# Antibody Fv designs against a halobacterial blue copper protein

The starting design was an antibody Fv placed against a blue (type 1) copper domain-containing protein from Halobacteria, on a site made mostly of loops. All structures and binding outcomes here were computed, and none was measured.

Target sequence: MDRRTVLRLSGVALAGGLAGCGGSESGDTPTATAQGNLVEMTDELVFEPAEITVSVGDTVTWENTGSVPHSVTAYEEKIPDGATYFASGGFDSESAARDAYPNEGSIGGGETYEHTFETAGEFQYFCIPHESQMKGTVVVE

Starting design: VH: EVQLVESGGGLVQPGGSLRLSCAASGFTLSDYFIHWVRQSPGKGLEWVARINVRDGKTRYADSVKGRFTISADTSKNTAYLQMNSLRAEDTAIYYCSRQDPSVGDGLDYWGQGTLVTVSS VL: DIQMTQSPILLSASVGDRVTITCRASQDIGNTLAWYQQRTNGSPRLLIYSASKLASGVPSRFSGSRSGTDFTLTISSLQPEDIADYYCQQNNDGQITFGAGTKVEIK

A model of the two together, with the target as the first chain:
Amino acid sequence: MDRRTVLRLSGVALAGGLAGCGGSESGDTPTATAQGNLVEMTDELVFEPAEITVSVGDTVTWENTGSVPHSVTAYEEKIPDGATYFASGGFDSESAARDAYPNEGSIGGGETYEHTFETAGEFQYFCIPHESQMKGTVVVE
Amino acid sequence: EVQLVESGGGLVQPGGSLRLSCAASGFTLSDYFIHWVRQSPGKGLEWVARINVRDGKTRYADSVKGRFTISADTSKNTAYLQMNSLRAEDTAIYYCSRQDPSVGDGLDYWGQGTLVTVSS
Amino acid sequence: DIQMTQSPILLSASVGDRVTITCRASQDIGNTLAWYQQRTNGSPRLLIYSASKLASGVPSRFSGSRSGTDFTLTISSLQPEDIADYYCQQNNDGQITFGAGTKVEIK
């Protein structure tokens, strides 16, 4: 069942499914749903949460919940060796991402960026226009 | 043409109050951060306060916290600095300036400044 | 608090000289550094933002660079109109810190 009425964020399509929660759920549902791996980018110029822990193969979604544009840009020397570089706008290096901003890589209000983490380790990243105070970490286990 | 014009400076006694205005033209105030920066002989440039005009959130330098209030009235495209409990060390030229938060950390336009003199 | 240590305080040079002014941040701020020019009786004017990007209308003889927490403003060939005070600036969670300034004069 596909709800085309935009959900902002609602994959809530199934909220109801909890009717059996009374005690019959097996309980080991992974918390790696899109809602469980969400990082907000705010007008206070922060990633919230600043650190998120996910499993190998999980996708993290960054959502701009304010109106000030942001970026998600990995520190190239602060991700695990051999890991895929990531930056909003789809760049292969930190220098390319920095050079292109703000013409490319900007995440406007209400927009999202996603990245799937296939390598375990710590991934440090930042927002280009707000780097002095807007940094985050994804810990992939 | 982007312009910022400060007004409201003047001579005031210690403990007194003044309100500065920063009239903006050529851009919509609510899309930007507005800053007050002051300059006195011997201190150079000193940041005073910032407002995110869209959401009203503010930040202050420790030296003015609790005494100064930055605000904005988007219907007049004008920002303000209410200065209370003024001290001699607040004597300075006060500039308002603009930051485009989508671009980065620079203050890209500045007014001409207004002089505040706090004389005992 | 992030402190910006700017040097030199006074720089005397001849027209045509290459001059450099430095700022050191007390901690890593990435590229979030700006440079300003202020002529006598004038307001500050943005020259460089994001460490190395030239602001609109600024002559190309101005450039900025970063090495770690050390930032440099360079004027490749000093002109008489470049006599001014120069300031670096960082922005930390809405709290801005300026360097103490460098006065540039022609000798």
């Amino acid at each position: 069942m596909d709800r085309r009425t935009v959900l902002r964020l609602s994959g809530v399509a199934l909220a109801g499914g909890l009717a059996g929660c009374g005690g019959s759920e097996s309980g080991d549902t992974p918390t790696a749903t899109a809602q469980g791996n969400l990082v907000e980018m705010t007008d206070e110029l922060v990633f919230e949460p600043a650190e998120i822990t996910v499993s190998v193969g999980d996708t993290v979604t960054w959502e701009n919940t304010g109106s000030v544009p942001h970026s998600v840009t990995a520190y190239e020397e602060k991700i695990p060796d051999g890991a895929t570089y990531f930056a909003s706008g789809g760049f292969d290096s930190e220098s390319a991402a920095r050079d292109a901003y703000p013409n490319e890589g900007s995440i406007g209000g209400g927009e999202t960026y996603e990245h799937t983490f296939e390598t375990a380790g710590e991934f440090q990243y930042f927002c280009i226009p707000h780097e002095s105070q807007m940094k985050g970490t994804v810990v992939v286990e | 043409e982007v312009q910022l014009v400060e007004s409201g400076g003047g001579l005031v006694q210690p403990g007194g109050s003044l309100r500065l205005s920063c009239a903006a033209s050529g851009f919509t105030l609510s899309d930007y951060f507005i800053h007050w920066v002051r300059q006195s002989p011997g201190k150079g440039l000193e940041w005073v306060a910032r407002i995110n005009v869209r959401d009203g959130k503010t930040r202050y330098a420790d030296s003015v916290k609790g005494r100064f209030t930055i605000s904005a009235d988007t219907s007049k495209n004008t920002a303000y600095l209410q200065m209370n409990s003024l001290r001699a060390e607040d004597t300075a030229i006060y500039y308002c300036s603009r930051q485009d938060p989508s671009v980065g950390d620079g203050l890209d336009y500045w007014g001409q400044g207004t002089l505040v003199t706090v004389s005992s | 608090d992030i402190q910006m240590t700017q040097s030199p305080i006074l720089l005397s040079a001849s027209v045509g000289d290459r001059v450099t002014i430095t700022c050191r941040a007390s901690q890593d701020i990435g590229n979030t550094l700006a440079w300003y020019q202020q002529r006598t009786n004038g307001s500050p004017r943005l020259l460089i933002y994001s460490a190395s990007k030239l602001a609109s209308g600024v002559p190309s003889r101005f450039s900025g660079s970063r090495s770690g927490t050390d930032f440099t403003l360079t004027i490749s060939s000093l002109q008489p109109e470049d006599i001014a005070d120069y300031y670096c600036q960082q922005n930390n969670d809405g709290q801005i810190t300026f360097g103490a300034g460098t006065k540039v004069e022609i000798k």

Residues are numbered sequentially along each chain, not by an antibody scheme. Heavy-chain Phe33 lay against target Leu45 and Val68, while CDR-H2 faced the acidic target pair Asp43 and Glu44. CDR-H3 reached target Val68, Pro69, Tyr101 and His130. The light chain covered target Glu131 to Gln133, and its Lys53 hydrogen-bonded to the backbone of target Arg98 and Tyr101.

Each mutation was made in the working design, meaning the best so far, and compared with it.

## Heavy-chain G104E

G104E was strongly disfavored by the calculation and was dropped. Gly104 in CDR-H3 had only grazed target Pro129, and with glutamate there no reliable pose emerged. The loop may need glycine's flexibility, or may lack room for a charged side chain.

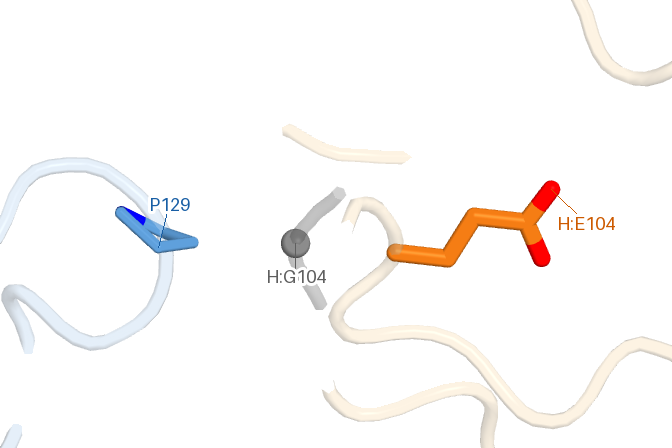
Heavy-chain G104E near target Pro129, with the old side chain in gray, the new one in orange and target residues in blue. Dashes in these pictures mark polar contacts in a single prediction; the text counts only contacts that most of the models share.

## Heavy-chain K57Y

K57Y outperformed the starting design in silico by a wide margin and became the working design. Lys57 in CDR-H2 had rested against target Glu44 and formed a salt bridge with it. Tyrosine gave up that charge pair but lay across both Asp43 and Glu44, suggesting that uncharged bulk suited this loop. Elsewhere, light-chain Asn91 traded a backbone hydrogen bond for side-chain bonding and packing with target Ser132, and light-chain Asp93 gained a backbone bond to that serine.

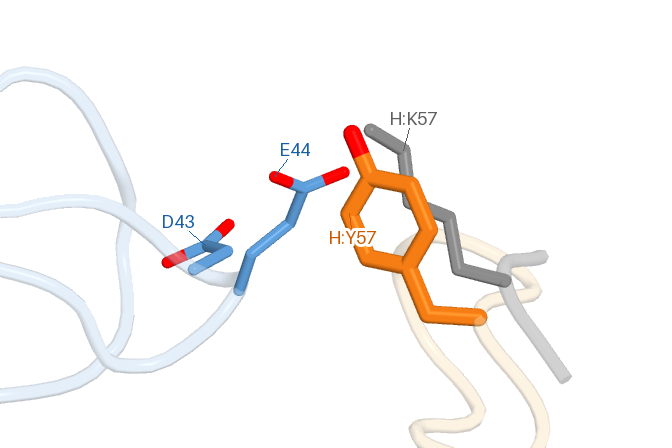
Heavy-chain K57Y with target Asp43 and Glu44.

## Heavy-chain S102T

S102T was predicted to destabilize the complex and was not kept. Like serine, threonine at this CDR-H3 position touched target Pro69 and made a backbone hydrogen bond to target Tyr101. The contacts did not explain the loss, though the branched side chain may have crowded the loop.

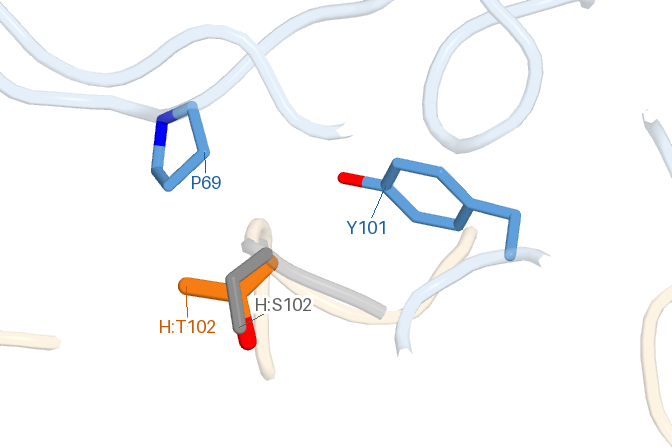
Heavy-chain S102T beside target Pro69 and Tyr101.

## Light-chain N31Y

The calculation favored N31Y, which joined K57Y in the working design. In CDR-L1, both asparagine and tyrosine leaned on target Arg98 and made a backbone hydrogen bond to target Glu131. An aromatic ring may offer arginine a better surface. Light-chain framework Arg66 also no longer sat close to target Arg98, which plausibly eased repulsion.

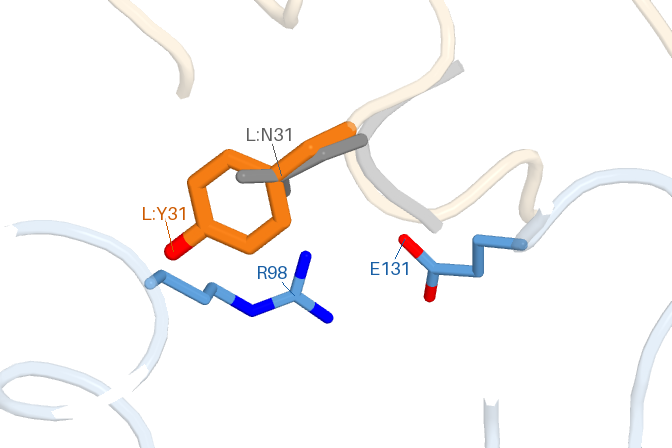
Light-chain N31Y with target Arg98 and Glu131.

## Heavy-chain F33S

F33S underperformed badly in silico and was discarded. Phe33 in CDR-H1 had packed against target Leu45, whereas the serine design could not be placed with confidence. A small polar residue probably left this hydrophobic spot uncovered.

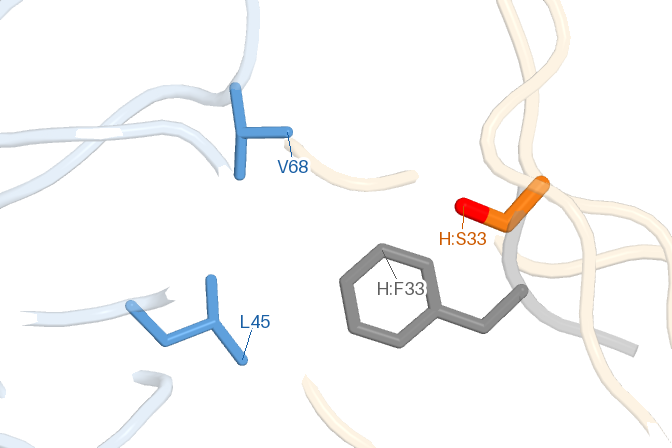
Heavy-chain F33S near target Leu45 and Val68.

## Heavy-chain D105E

D105E was predicted to stabilize the complex and was carried forward with K57Y and N31Y. Asp105 in CDR-H3 had merely brushed target Pro129. Glutamate, longer by a methylene, packed against target His130 and hydrogen-bonded to target Ser132. With the charge unchanged, reach was the likely advantage.

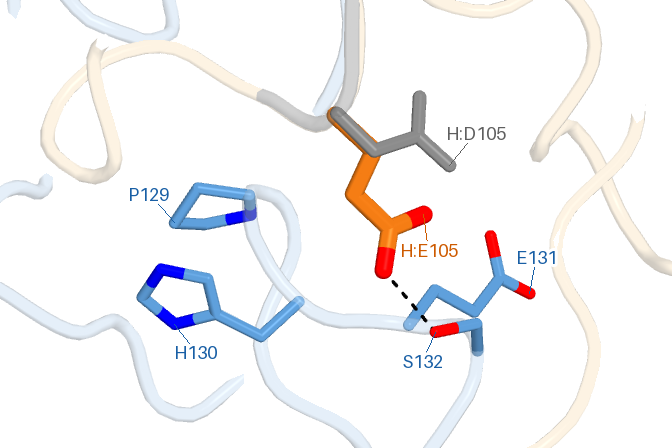
Heavy-chain D105E alongside target Pro129, His130, Glu131 and Ser132.

## Heavy-chain P101N

P101N was computed to be unfavorable, so proline stayed. Asparagine preserved this CDR-H3 position's backbone hydrogen bond to target His130 but lost the packing against target Val68. Light-chain Tyr31 also lost its backbone bond to target Glu131. Removing the rigid proline ring may have altered how the Fv sat.

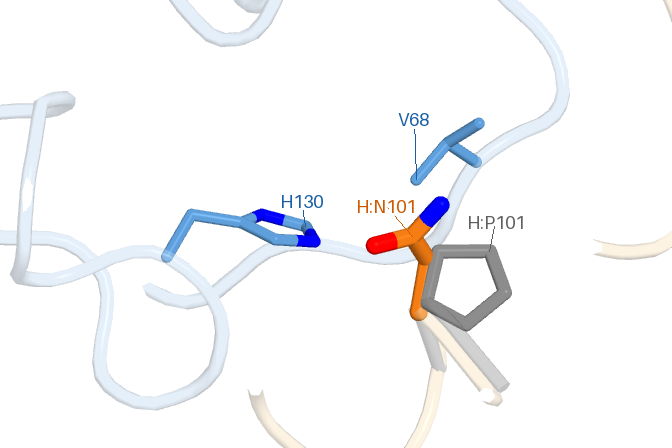
Heavy-chain P101N with target Val68 and His130.

## Light-chain G94A

G94A made no appreciable difference in silico and was not adopted. In CDR-L3, glycine and alanine alike only skimmed target Ser132 and Gln133. Heavy-chain Phe33 picked up contact with target Val68, without evident benefit.

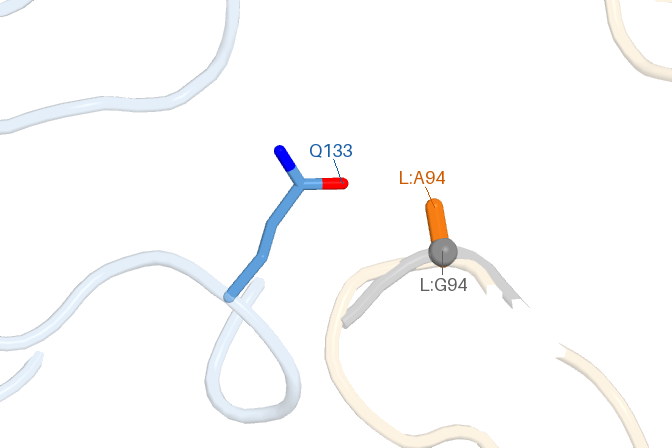
Light-chain G94A near target Gln133.

## Heavy-chain Y57I

Y57I was computed to be about neutral, and tyrosine remained. Isoleucine kept the packing against target Glu44 but not Asp43. The earlier gain over lysine therefore seemed to require neither an aromatic ring nor the Asp43 contact, and a sizeable uncharged side chain may have been enough.

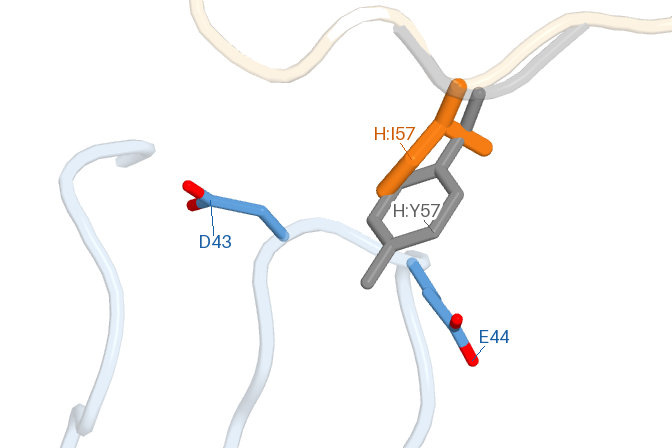
Heavy-chain Y57I beside target Asp43 and Glu44.

## Heavy-chain P101M

P101M underperformed the working design in silico and was set aside. Methionine retained both the Val68 packing and the His130 backbone bond on the target, but heavy-chain Asp55 and Tyr57 lost their packing against target Asp43. Since asparagine had also been disfavored, proline probably contributed loop shape beyond its hydrophobic contact.

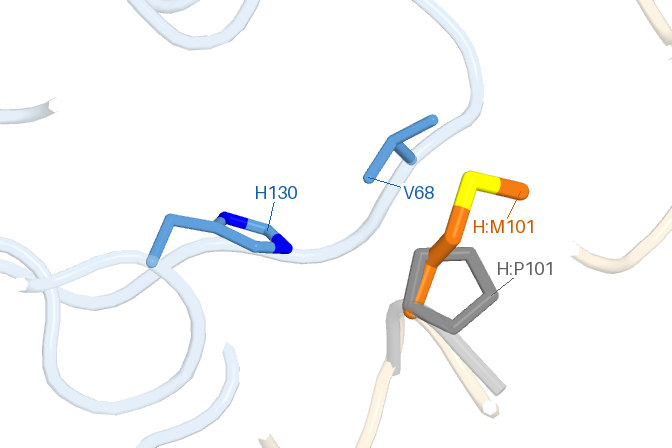
Heavy-chain P101M against target Val68 and His130.

## Light-chain N91T

The calculation was essentially indifferent to N91T, which was not retained. Asn91 in CDR-L3 had both packed against and hydrogen-bonded to target Ser132. Threonine kept only the packing, so the hydrogen bond appeared to add little.

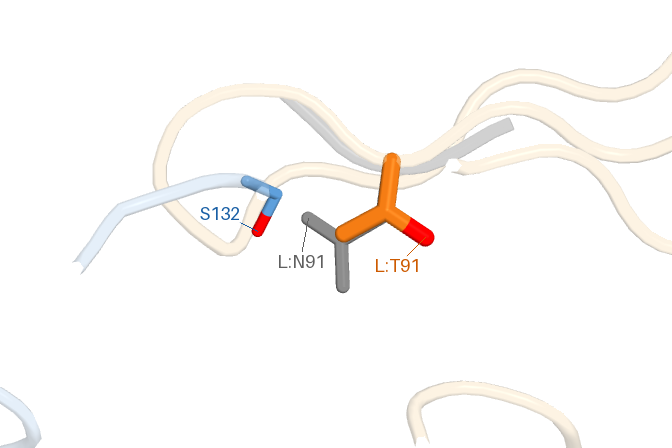
Light-chain N91T next to target Ser132.

## Heavy-chain F33W

F33W was disfavored by the calculation, and phenylalanine stayed. Tryptophan still met target Leu45, but neighboring interactions suffered. Heavy-chain Asn52 lost its hydrogen bond to the target Asp43 backbone, heavy-chain Arg54 its bond to target Ser67, and heavy-chain Pro101 its packing against target Val68. The larger ring may have pushed the surrounding loops away.

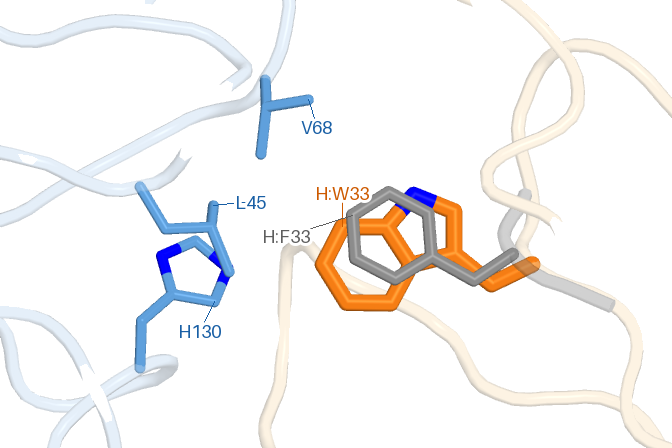
Heavy-chain F33W with target Leu45, Val68 and His130.

## Heavy-chain S102A

S102A performed on a par with the working design in silico and was not taken up. Alanine maintained the contact with target Pro69 and the backbone bond to target Tyr101. Read alongside the threonine result, this suggested that small size mattered more than the hydroxyl.

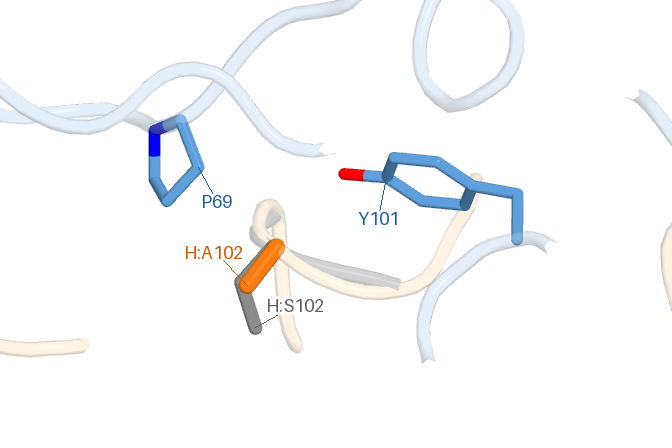
Heavy-chain S102A beside target Pro69 and Tyr101.

## Light-chain N91A

N91A left predicted binding about the same, so asparagine remained. Alanine gave up the hydrogen bond and most of the packing against target Ser132. As with threonine, the result implied that this side chain carried little of the interface.

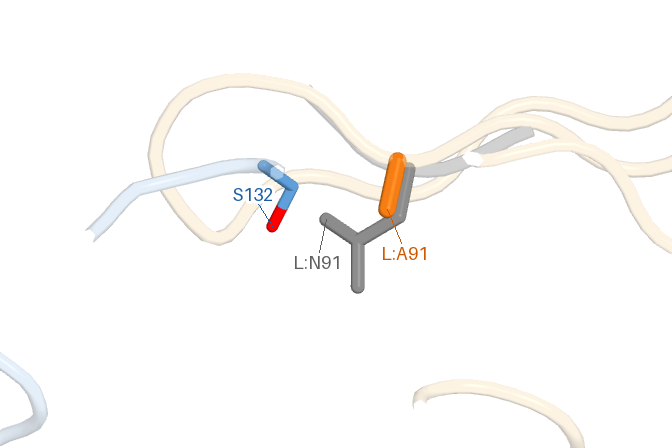
Light-chain N91A near target Ser132.

## Light-chain D93E

D93E was neither favored nor disfavored by the calculation and was left out. Both residues at this CDR-L3 position bonded to target Ser132 from backbone to backbone, an interaction that a longer side chain would not be expected to improve.

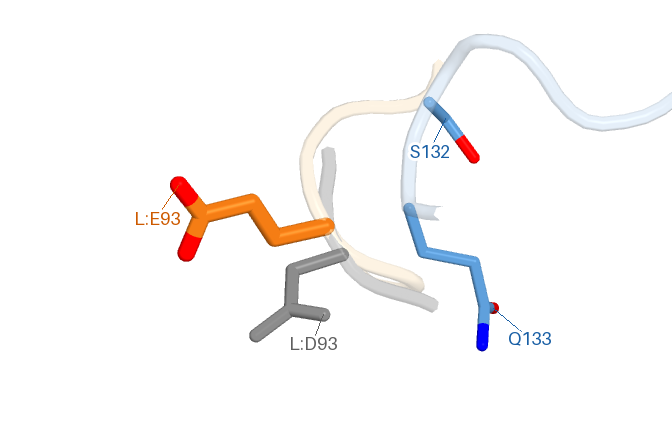
Light-chain D93E with target Ser132 and Gln133.

## Heavy-chain R59N

R59N had little computed effect, and the working design was unchanged. Arg59 in CDR-H2 had made only glancing contact with target Gln133, and asparagine had no consistent target partner. Heavy-chain Phe33 gained contact with target Val68, again with no clear benefit.

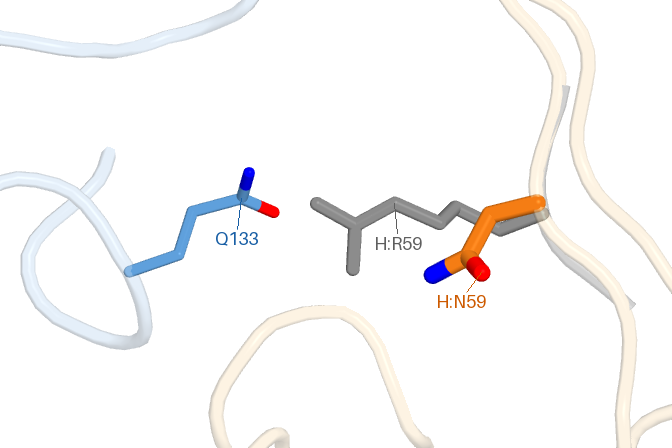
Heavy-chain R59N near target Gln133.

## The final design

The best design combined heavy-chain K57Y/D105E with light-chain N31Y. It far outperformed the starting design in silico, and its interface was modelled with confidence.

Final design: VH: EVQLVESGGGLVQPGGSLRLSCAASGFTLSDYFIHWVRQSPGKGLEWVARINVRDGYTRYADSVKGRFTISADTSKNTAYLQMNSLRAEDTAIYYCSRQDPSVGEGLDYWGQGTLVTVSS VL: DIQMTQSPILLSASVGDRVTITCRASQDIGYTLAWYQQRTNGSPRLLIYSASKLASGVPSRFSGSRSGTDFTLTISSLQPEDIADYYCQQNNDGQITFGAGTKVEIK

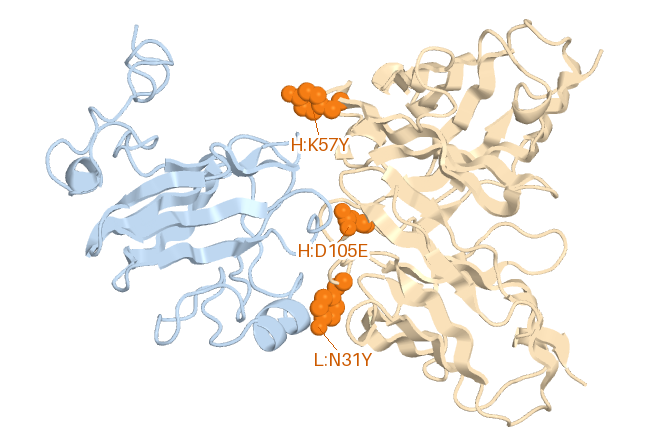
The whole final complex, with the target in pale blue, the binder in pale orange and side chains that differ from the start as orange spheres.

## What the predictions favored for this target

On the heavy chain, the predictions favored phenylalanine at 33 against target Leu45 and a sizeable uncharged residue, tyrosine or isoleucine, at 57 against target Glu44. In CDR-H3 they favored proline at 101 by target Val68, a small serine or alanine at 102 by target Pro69, glycine at 104, and glutamate at 105 to reach target His130 and Ser132. On the light chain, they preferred tyrosine to asparagine at 31 against target Arg98.

Light-chain 91, 93 and 94 and heavy-chain 59 tolerated the replacements tried. Heavy-chain Arg50, Asn52 and Arg54 and light-chain Thr32 and Lys53 also contacted the target in the final model, but their importance was untested.

The heavy-chain choices to avoid, by these predictions, were serine at 33 and glutamate at 104 above all, along with lysine at 57 despite its salt bridge. Tryptophan at 33, asparagine or methionine at 101, and threonine at 102 were also computed to be unfavorable.